# Side-chain replacements in a minibinder against a bacterial 2Fe-2S ferredoxin-type protein

Target sequence: MPRVTFVDSDQVSTTMCVDSGTSVMDASMEAGLDGIRADCAGNLMCATCHVYVDSEWLRLLGEREPEEEMLLDETSAPRTEASRLSCQIVLTDELDGITVRFPAEQ

Starting binder, 64 residues: SRERREIRRLKKEAEKIYKKMMKSKHELARYIMTRIMERFKGVNNLRPVKAFLRTFKKMLKKYQ

Structure prediction before any mutation:
Amino acid sequence: MPRVTFVDSDQVSTTMCVDSGTSVMDASMEAGLDGIRADCAGNLMCATCHVYVDSEWLRLLGEREPEEEMLLDETSAPRTEASRLSCQIVLTDELDGITVRFPAEQ
Amino acid sequence: SRERREIRRLKKEAEKIYKKMMKSKHELARYIMTRIMERFKGVNNLRPVKAFLRTFKKMLKKYQ
Repeated sequence: MPRVTFVDSDQVSTTMCVDSGTSVMDASMEAGLDGIRADCAGNLMCATCHVYVDSEWLRLLGEREPEEEMLLDETSAPRTEASRLSCQIVLTDELDGITVRFPAEQ
Repeated sequence: SRERREIRRLKKEAEKIYKKMMKSKHELARYIMTRIMERFKGVNNLRPVKAFLRTFKKMLKKYQ
């Protein structure tokens, strides 16, 4: 079971194991964390599941879909090179140990 | 119900925004909005409908 670590804006870390195929967005919801709004429930039509992915993990993520690229310009917190929509990050054994950081706002 | 009436009202507003976006010269923006609109048609809860509308308004302002 891949592990994911969430770091909030107060630098508090939460780590959990989830089944392979679980999105980072869904994992945060299972953990009861408040860092993601997910207003569109991961349907890729809003920008409220924004996270920053630690740089060591960025190359292992798939390319952004065109919708994700456009939506990342609409996030409440600043878009950076590390920005992804967490509904689009599917946890696999290859991503075991991935760290993502919640932005200060969604 | 009040919620269903509000969803219908907001969906009509979304259709107006969509039509304006389809007049945009930004070909990629038109394509992406078409893809997003197809997903939106199946959405019947107020919260995601409002989220979609906020996003659509921002995109129209940017790409019209």

The target site combined loops carrying Asp39, Cys40, Leu44 and Met45 with a helical stretch where Pro66 and Met70 lay among glutamates. The binder faced it with helices 2 and 3. All structures here were computed rather than measured, so read every binding effect as a prediction.

Each variant was compared with the parent sequence, meaning the best design up to that point.

## Isoleucine 32 to valine, isoleucine 36 to glutamine

According to the prediction, these helix 2 replacements made the binder better at holding the target. Val32 kept isoleucine's contacts with target Pro66, Glu67 and Met70. Position 36 traded packing against target Glu67 for a hydrogen bond to the Leu44 backbone, which isoleucine's side chain cannot form. Both were carried forward.

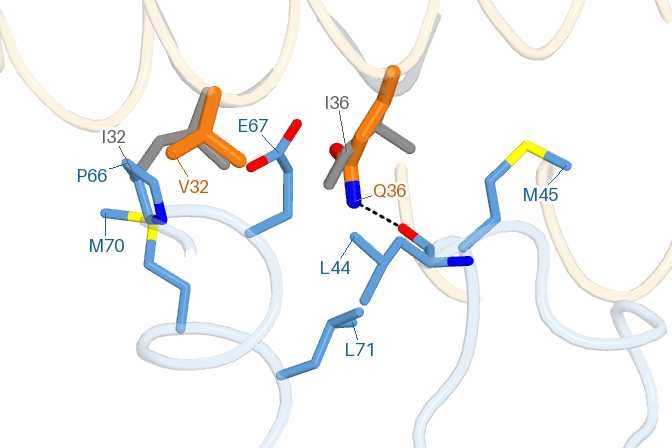
Isoleucine 32 to valine and isoleucine 36 to glutamine (old gray, new orange), with target Leu44, Glu67 and Met70 in blue. Dashes in these pictures mark polar contacts in a single prediction; a bond that most other predictions lack is treated as absent in the text.

## Glutamine 36 to methionine, valine 43 to asparagine

The computed outcome for target engagement was an improvement. Met36 gave up the hydrogen bond but lay against target Glu67 and Leu71, plausibly adding nonpolar contact. Binder loop position 43 only grazed the target before and after. Both replacements were kept.

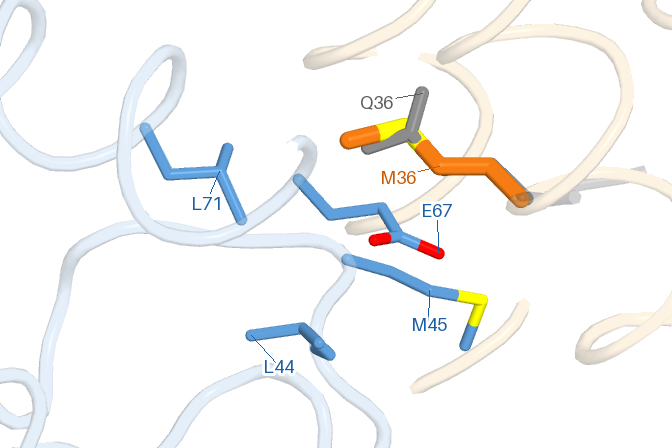
Glutamine 36 to methionine, with target Leu44, Glu67 and Leu71.

## Phenylalanine 40 to leucine, arginine 47 to lysine, proline 48 to alanine

The modeled complex suggested that this trio loosened binding. In helix 3, Lys47 lacked arginine's salt bridge to target Asp39 and hydrogen bond to the Arg37 backbone, so charge alone may not have sufficed. Leu40 lost steady contact with target Met45, while Ala48 still met Cys40. The parent sequence stayed.

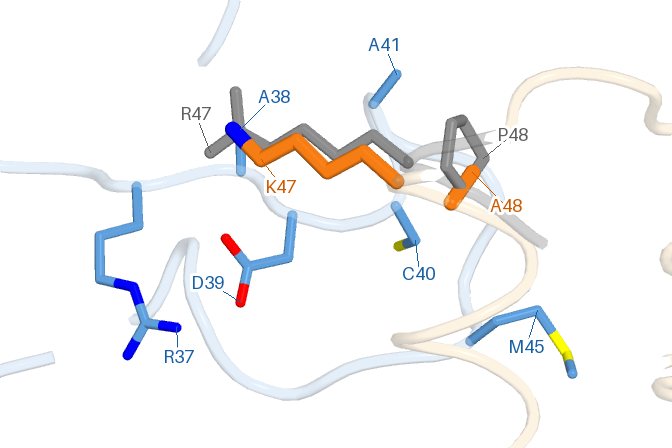
Arginine 47 to lysine and proline 48 to alanine, with target Arg37, Asp39 and Cys40.

## Leucine 28 to tyrosine, asparagine 43 to valine

The prediction classed this variant as affinity-enhancing. Tyr28 in helix 2 rested on target Met70, as leucine had, while the restored Val43 made fuller contact with target Asn43 and Met45. Either the broad ring or the loop packing could have helped, and both were retained.

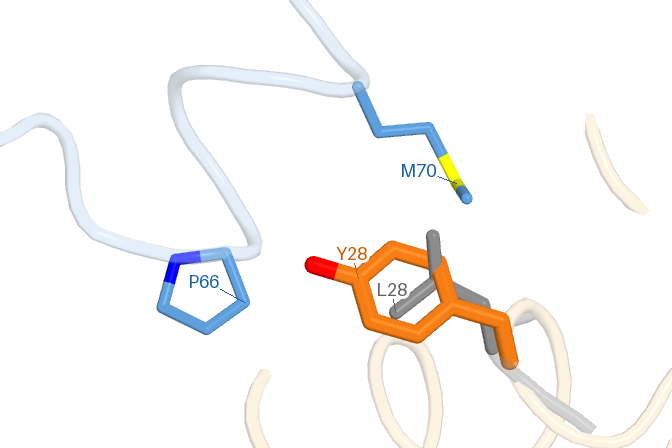
Leucine 28 to tyrosine, with target Pro66 and Met70.

## Alanine 29 to serine, tyrosine 63 to glutamine

Going by the model, this pair likely diminished binding. Position 29 hardly reached target Met70 either way, but Gln63, near the binder's end, lost tyrosine's packing on it. New hydrogen bonds from binder Lys58 and Lys62 to the target backbone apparently did not compensate. Neither replacement was kept.

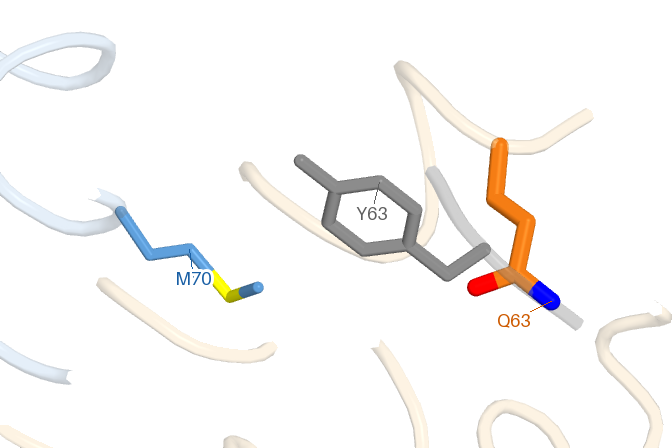
Tyrosine 63 to glutamine, with target Met70.

## Alanine 29 to tyrosine, arginine 47 to tyrosine

This variant was predicted to hold the target less well. Tyr29 gained packing on target Met70, but Tyr47 merely leaned on target Asp39, without arginine's salt bridge or backbone hydrogen bond. Those polar losses may have dominated, and the pair was dropped.

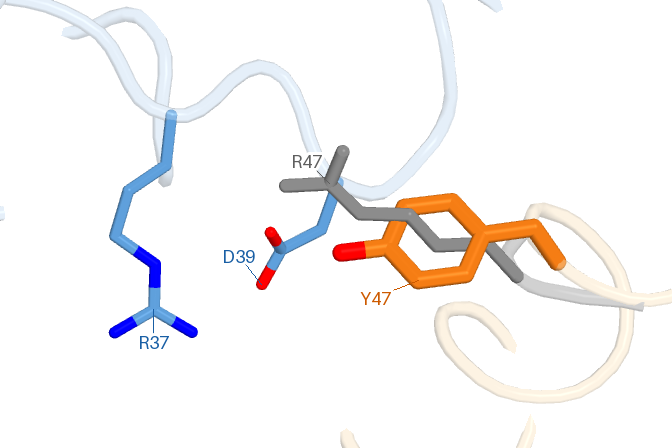
Arginine 47 to tyrosine, with target Arg37 and Asp39.

## Phenylalanine 40 to tryptophan, alanine 51 to tryptophan

The computed outcome for engagement was a large loss. Binder Phe40 had touched target Met45, and Ala51 had sat against target Asp39 and Cys40. Two bulky rings may have crowded these loops, but the variant could not be placed reliably, so that remained a guess. It was discarded.

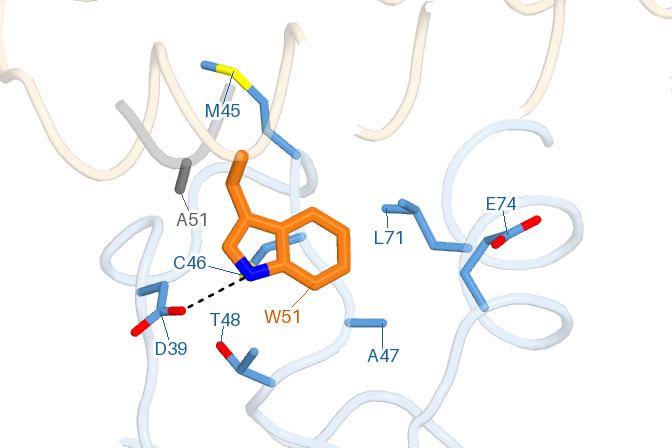
Alanine 51 to tryptophan, with target Asp39, Met45 and Cys46.

## Phenylalanine 56 to histidine

The modeled complex suggested that this helix 3 replacement left binding about the same. Phenylalanine had made no lasting target contact, and histidine only brushed target Met45. The parent sequence was unchanged.

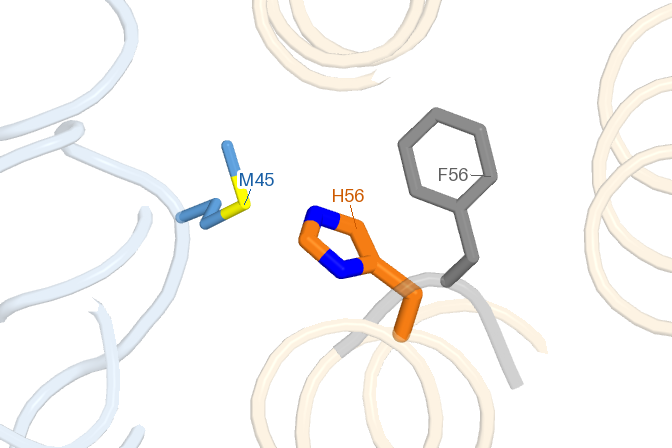
Phenylalanine 56 to histidine, with target Met45.

## Valine 32 to methionine, tyrosine 63 to tryptophan

This pair was classed as affinity-reducing in the prediction. Met32 reached the same target residues as valine, while Trp63 lost target Met70. Binder Tyr28 also left Met70, and binder Met36 shifted from target Glu67 to Met70. The larger side chains may have disturbed their neighbors, and neither was adopted.

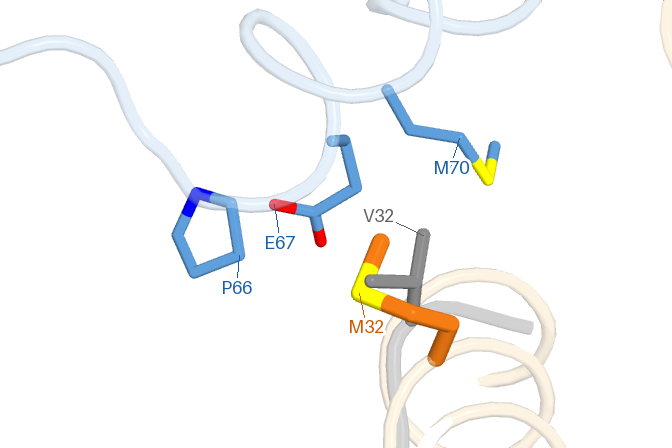
Valine 32 to methionine, with target Pro66, Glu67 and Met70.

## Phenylalanine 40 to leucine, valine 43 to glutamine, phenylalanine 56 to histidine

From what the model said, this combination likely enhanced binding. All three new side chains packed against target Met45, joined by binder Arg39. Binder Tyr28 also gained target Pro66, and Ala29 gained Met70. His56 alone had been neutral and Leu40 had appeared in a losing variant, so the benefit may have come from Gln43 or from the combination. All three were carried forward.

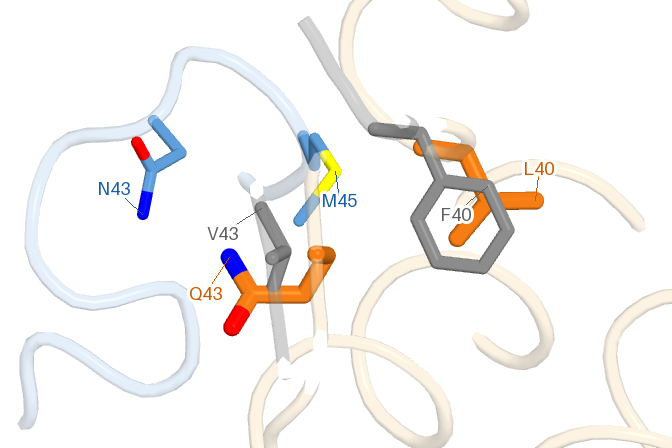
Valine 43 to glutamine and phenylalanine 40 to leucine, with target Asn43 and Met45.

## Arginine 35 to asparagine, arginine 47 to tyrosine

According to the prediction, the binder became far worse at holding the target. Asn35 in helix 2 lost the salt bridges to target Glu65 and Glu67. Tyr47 hydrogen-bonded to target Asp39 but offered no countercharge. Removing positive charge at two acidic patches was probably costly, and both arginines stayed.

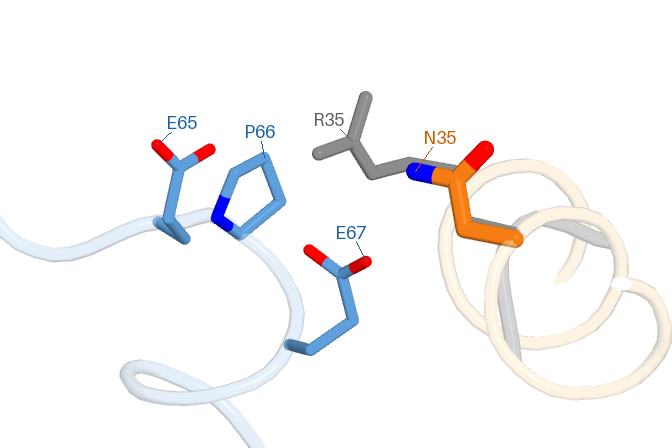
Arginine 35 to asparagine, with target Glu65, Pro66 and Glu67.

## Methionine 36 to glutamine

The predicted outcome for engagement was an improvement. Gln36 regained the hydrogen bond to the target Leu44 backbone while still touching Glu67. Binder Met59 picked up target Leu71, and Thr55 and Lys62 packed on target Glu74, although binder Leu40 eased off Met45.

Glutamine was kept. The opposite replacement had won earlier, but alongside another change and with different neighbors, so the preference here may have depended on context.

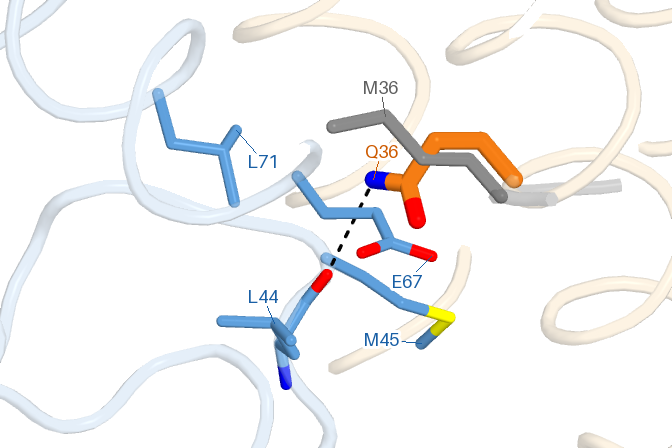
Methionine 36 to glutamine, with target Leu44, Glu67 and Leu71.

## Proline 48 to isoleucine, histidine 56 to methionine, methionine 59 to phenylalanine

The modeled complex suggested much looser binding with these helix 3 replacements. Ile48 and Phe59 kept their predecessors' partners, but Met56 lost target Met45. Binder Thr55 exchanged packing on target Cys46 and Glu74 for a hydrogen bond to the Met45 backbone. These shifts did not fully explain so large a drop. The variant was set aside.

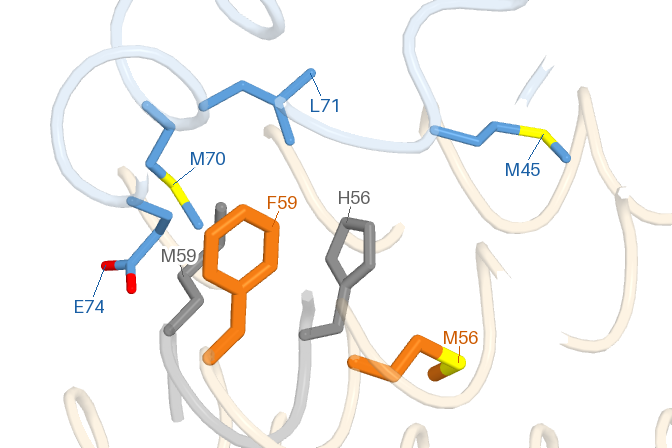
Methionine 59 to phenylalanine and histidine 56 to methionine, with target Met45, Met70, Leu71 and Glu74.

## Arginine 35 to glycine, arginine 39 to methionine

The computed classification was strongly affinity-reducing. Helix 2 lost its salt bridges to target Glu65 and Glu67, and Met39 retained only target Met45. Glycine may also have destabilized the helix. The parent sequence stood.

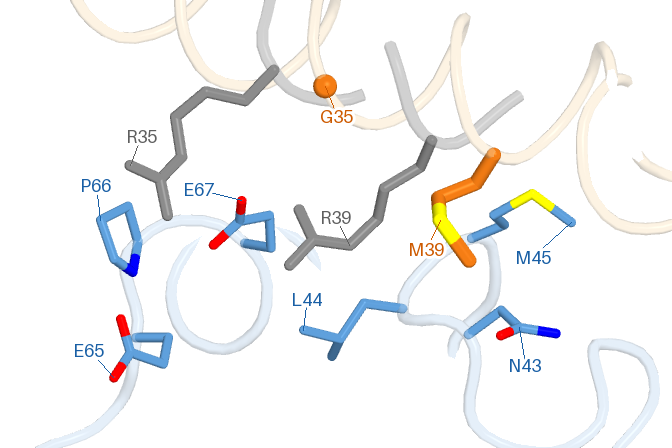
Arginine 39 to methionine and arginine 35 to glycine, with target Met45, Glu65 and Glu67.

## Valine 32 to lysine, alanine 51 to arginine, arginine 54 to asparagine

By the model's account, this trio likely diminished binding greatly. It put long, charged side chains at two small packing positions and removed the arginine that had paired with target Asp39. No dependable binding geometry emerged to separate those possible causes, and none of the replacements was kept.

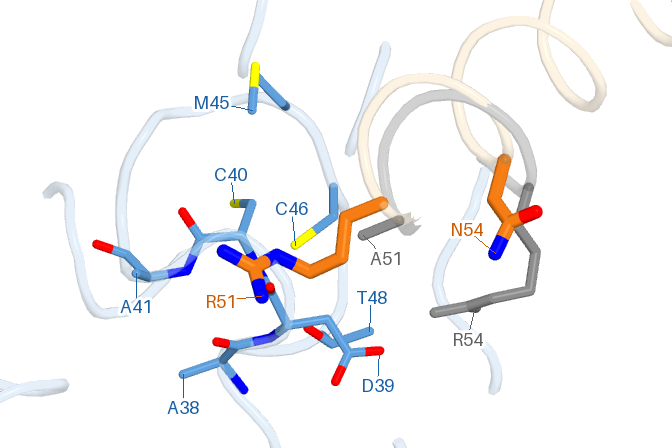
Alanine 51 to arginine and arginine 54 to asparagine, overlaid on the parent's pose near target Asp39 and Cys40.

## Arginine 39 to lysine, leucine 40 to glutamine

This helix 2 pair was predicted to make the binder far worse at holding the target. Lys39 kept target Met45 but lost Leu44 and the Glu67 salt bridge, while position 40 remained peripheral. Arginine's reach and flat charged group may have mattered, though that replacement was not tested alone. The pair was rejected.

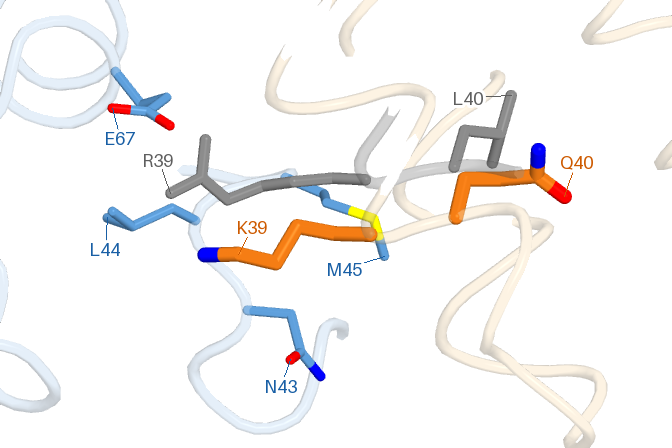
Arginine 39 to lysine and leucine 40 to glutamine, with target Leu44, Met45 and Glu67.

## Proline 48 to tyrosine, alanine 51 to histidine, tyrosine 63 to phenylalanine

The modeled outcome for engagement was a large loss. In the parent sequence, these positions had touched target Cys40, Asp39 and Met70, respectively. The variant's placement was uncertain, as with every variant that enlarged Ala51, which hinted at limited room there. It was not carried forward.

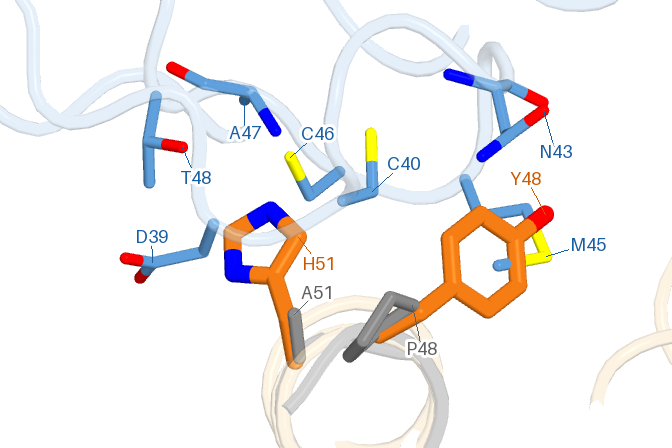
Alanine 51 to histidine and proline 48 to tyrosine, overlaid on the parent's pose near target Asp39 and Cys40.

## The resulting sequence and the target's preferences

The best design overall: SRERREIRRLKKEAEKIYKKMMKSKHEYARYVMTRQMERLKGQNNLRPVKAFLRTHKKMLKKYQ

It differed from the start at Tyr28, Val32, Gln36, Leu40, Gln43 and His56. Its predicted binding was far better, with a confidently modeled interface.

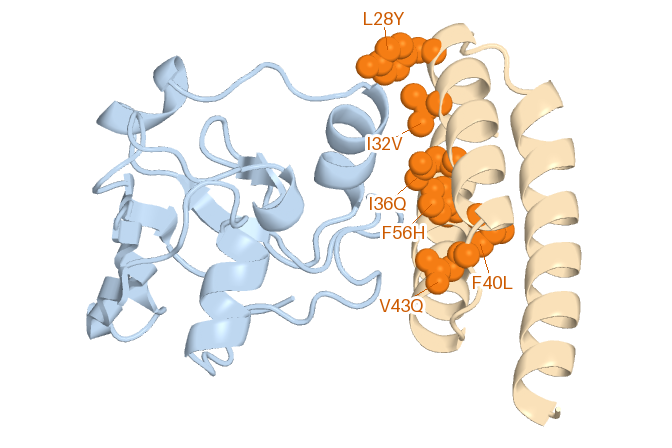
The final complex, with the target pale blue, the binder pale orange and side chains that differ from the start as orange spheres.

The predictions favored binder arginines facing the target's acids: Arg35 at Glu65 and Glu67, Arg39 at Glu67, and Arg47 at Asp39. In the final background, they also favored glutamine at binder position 36, whose amide reached the target Leu44 backbone.

In the favored packing, nonpolar and aromatic binder residues (Tyr28, Ala29, Val32, Met59 and Tyr63) surrounded target Met70. Target Met45 accepted a more polar mix of binder Gln43, Phe52 and His56.

The predictions disfavored variants that replaced those arginines, even with lysine at 39 or 47, put bulk at binder positions 48 and 51, or exchanged Tyr63. Those replacements all came in combinations, so the recurring patterns were better evidence than any single variant.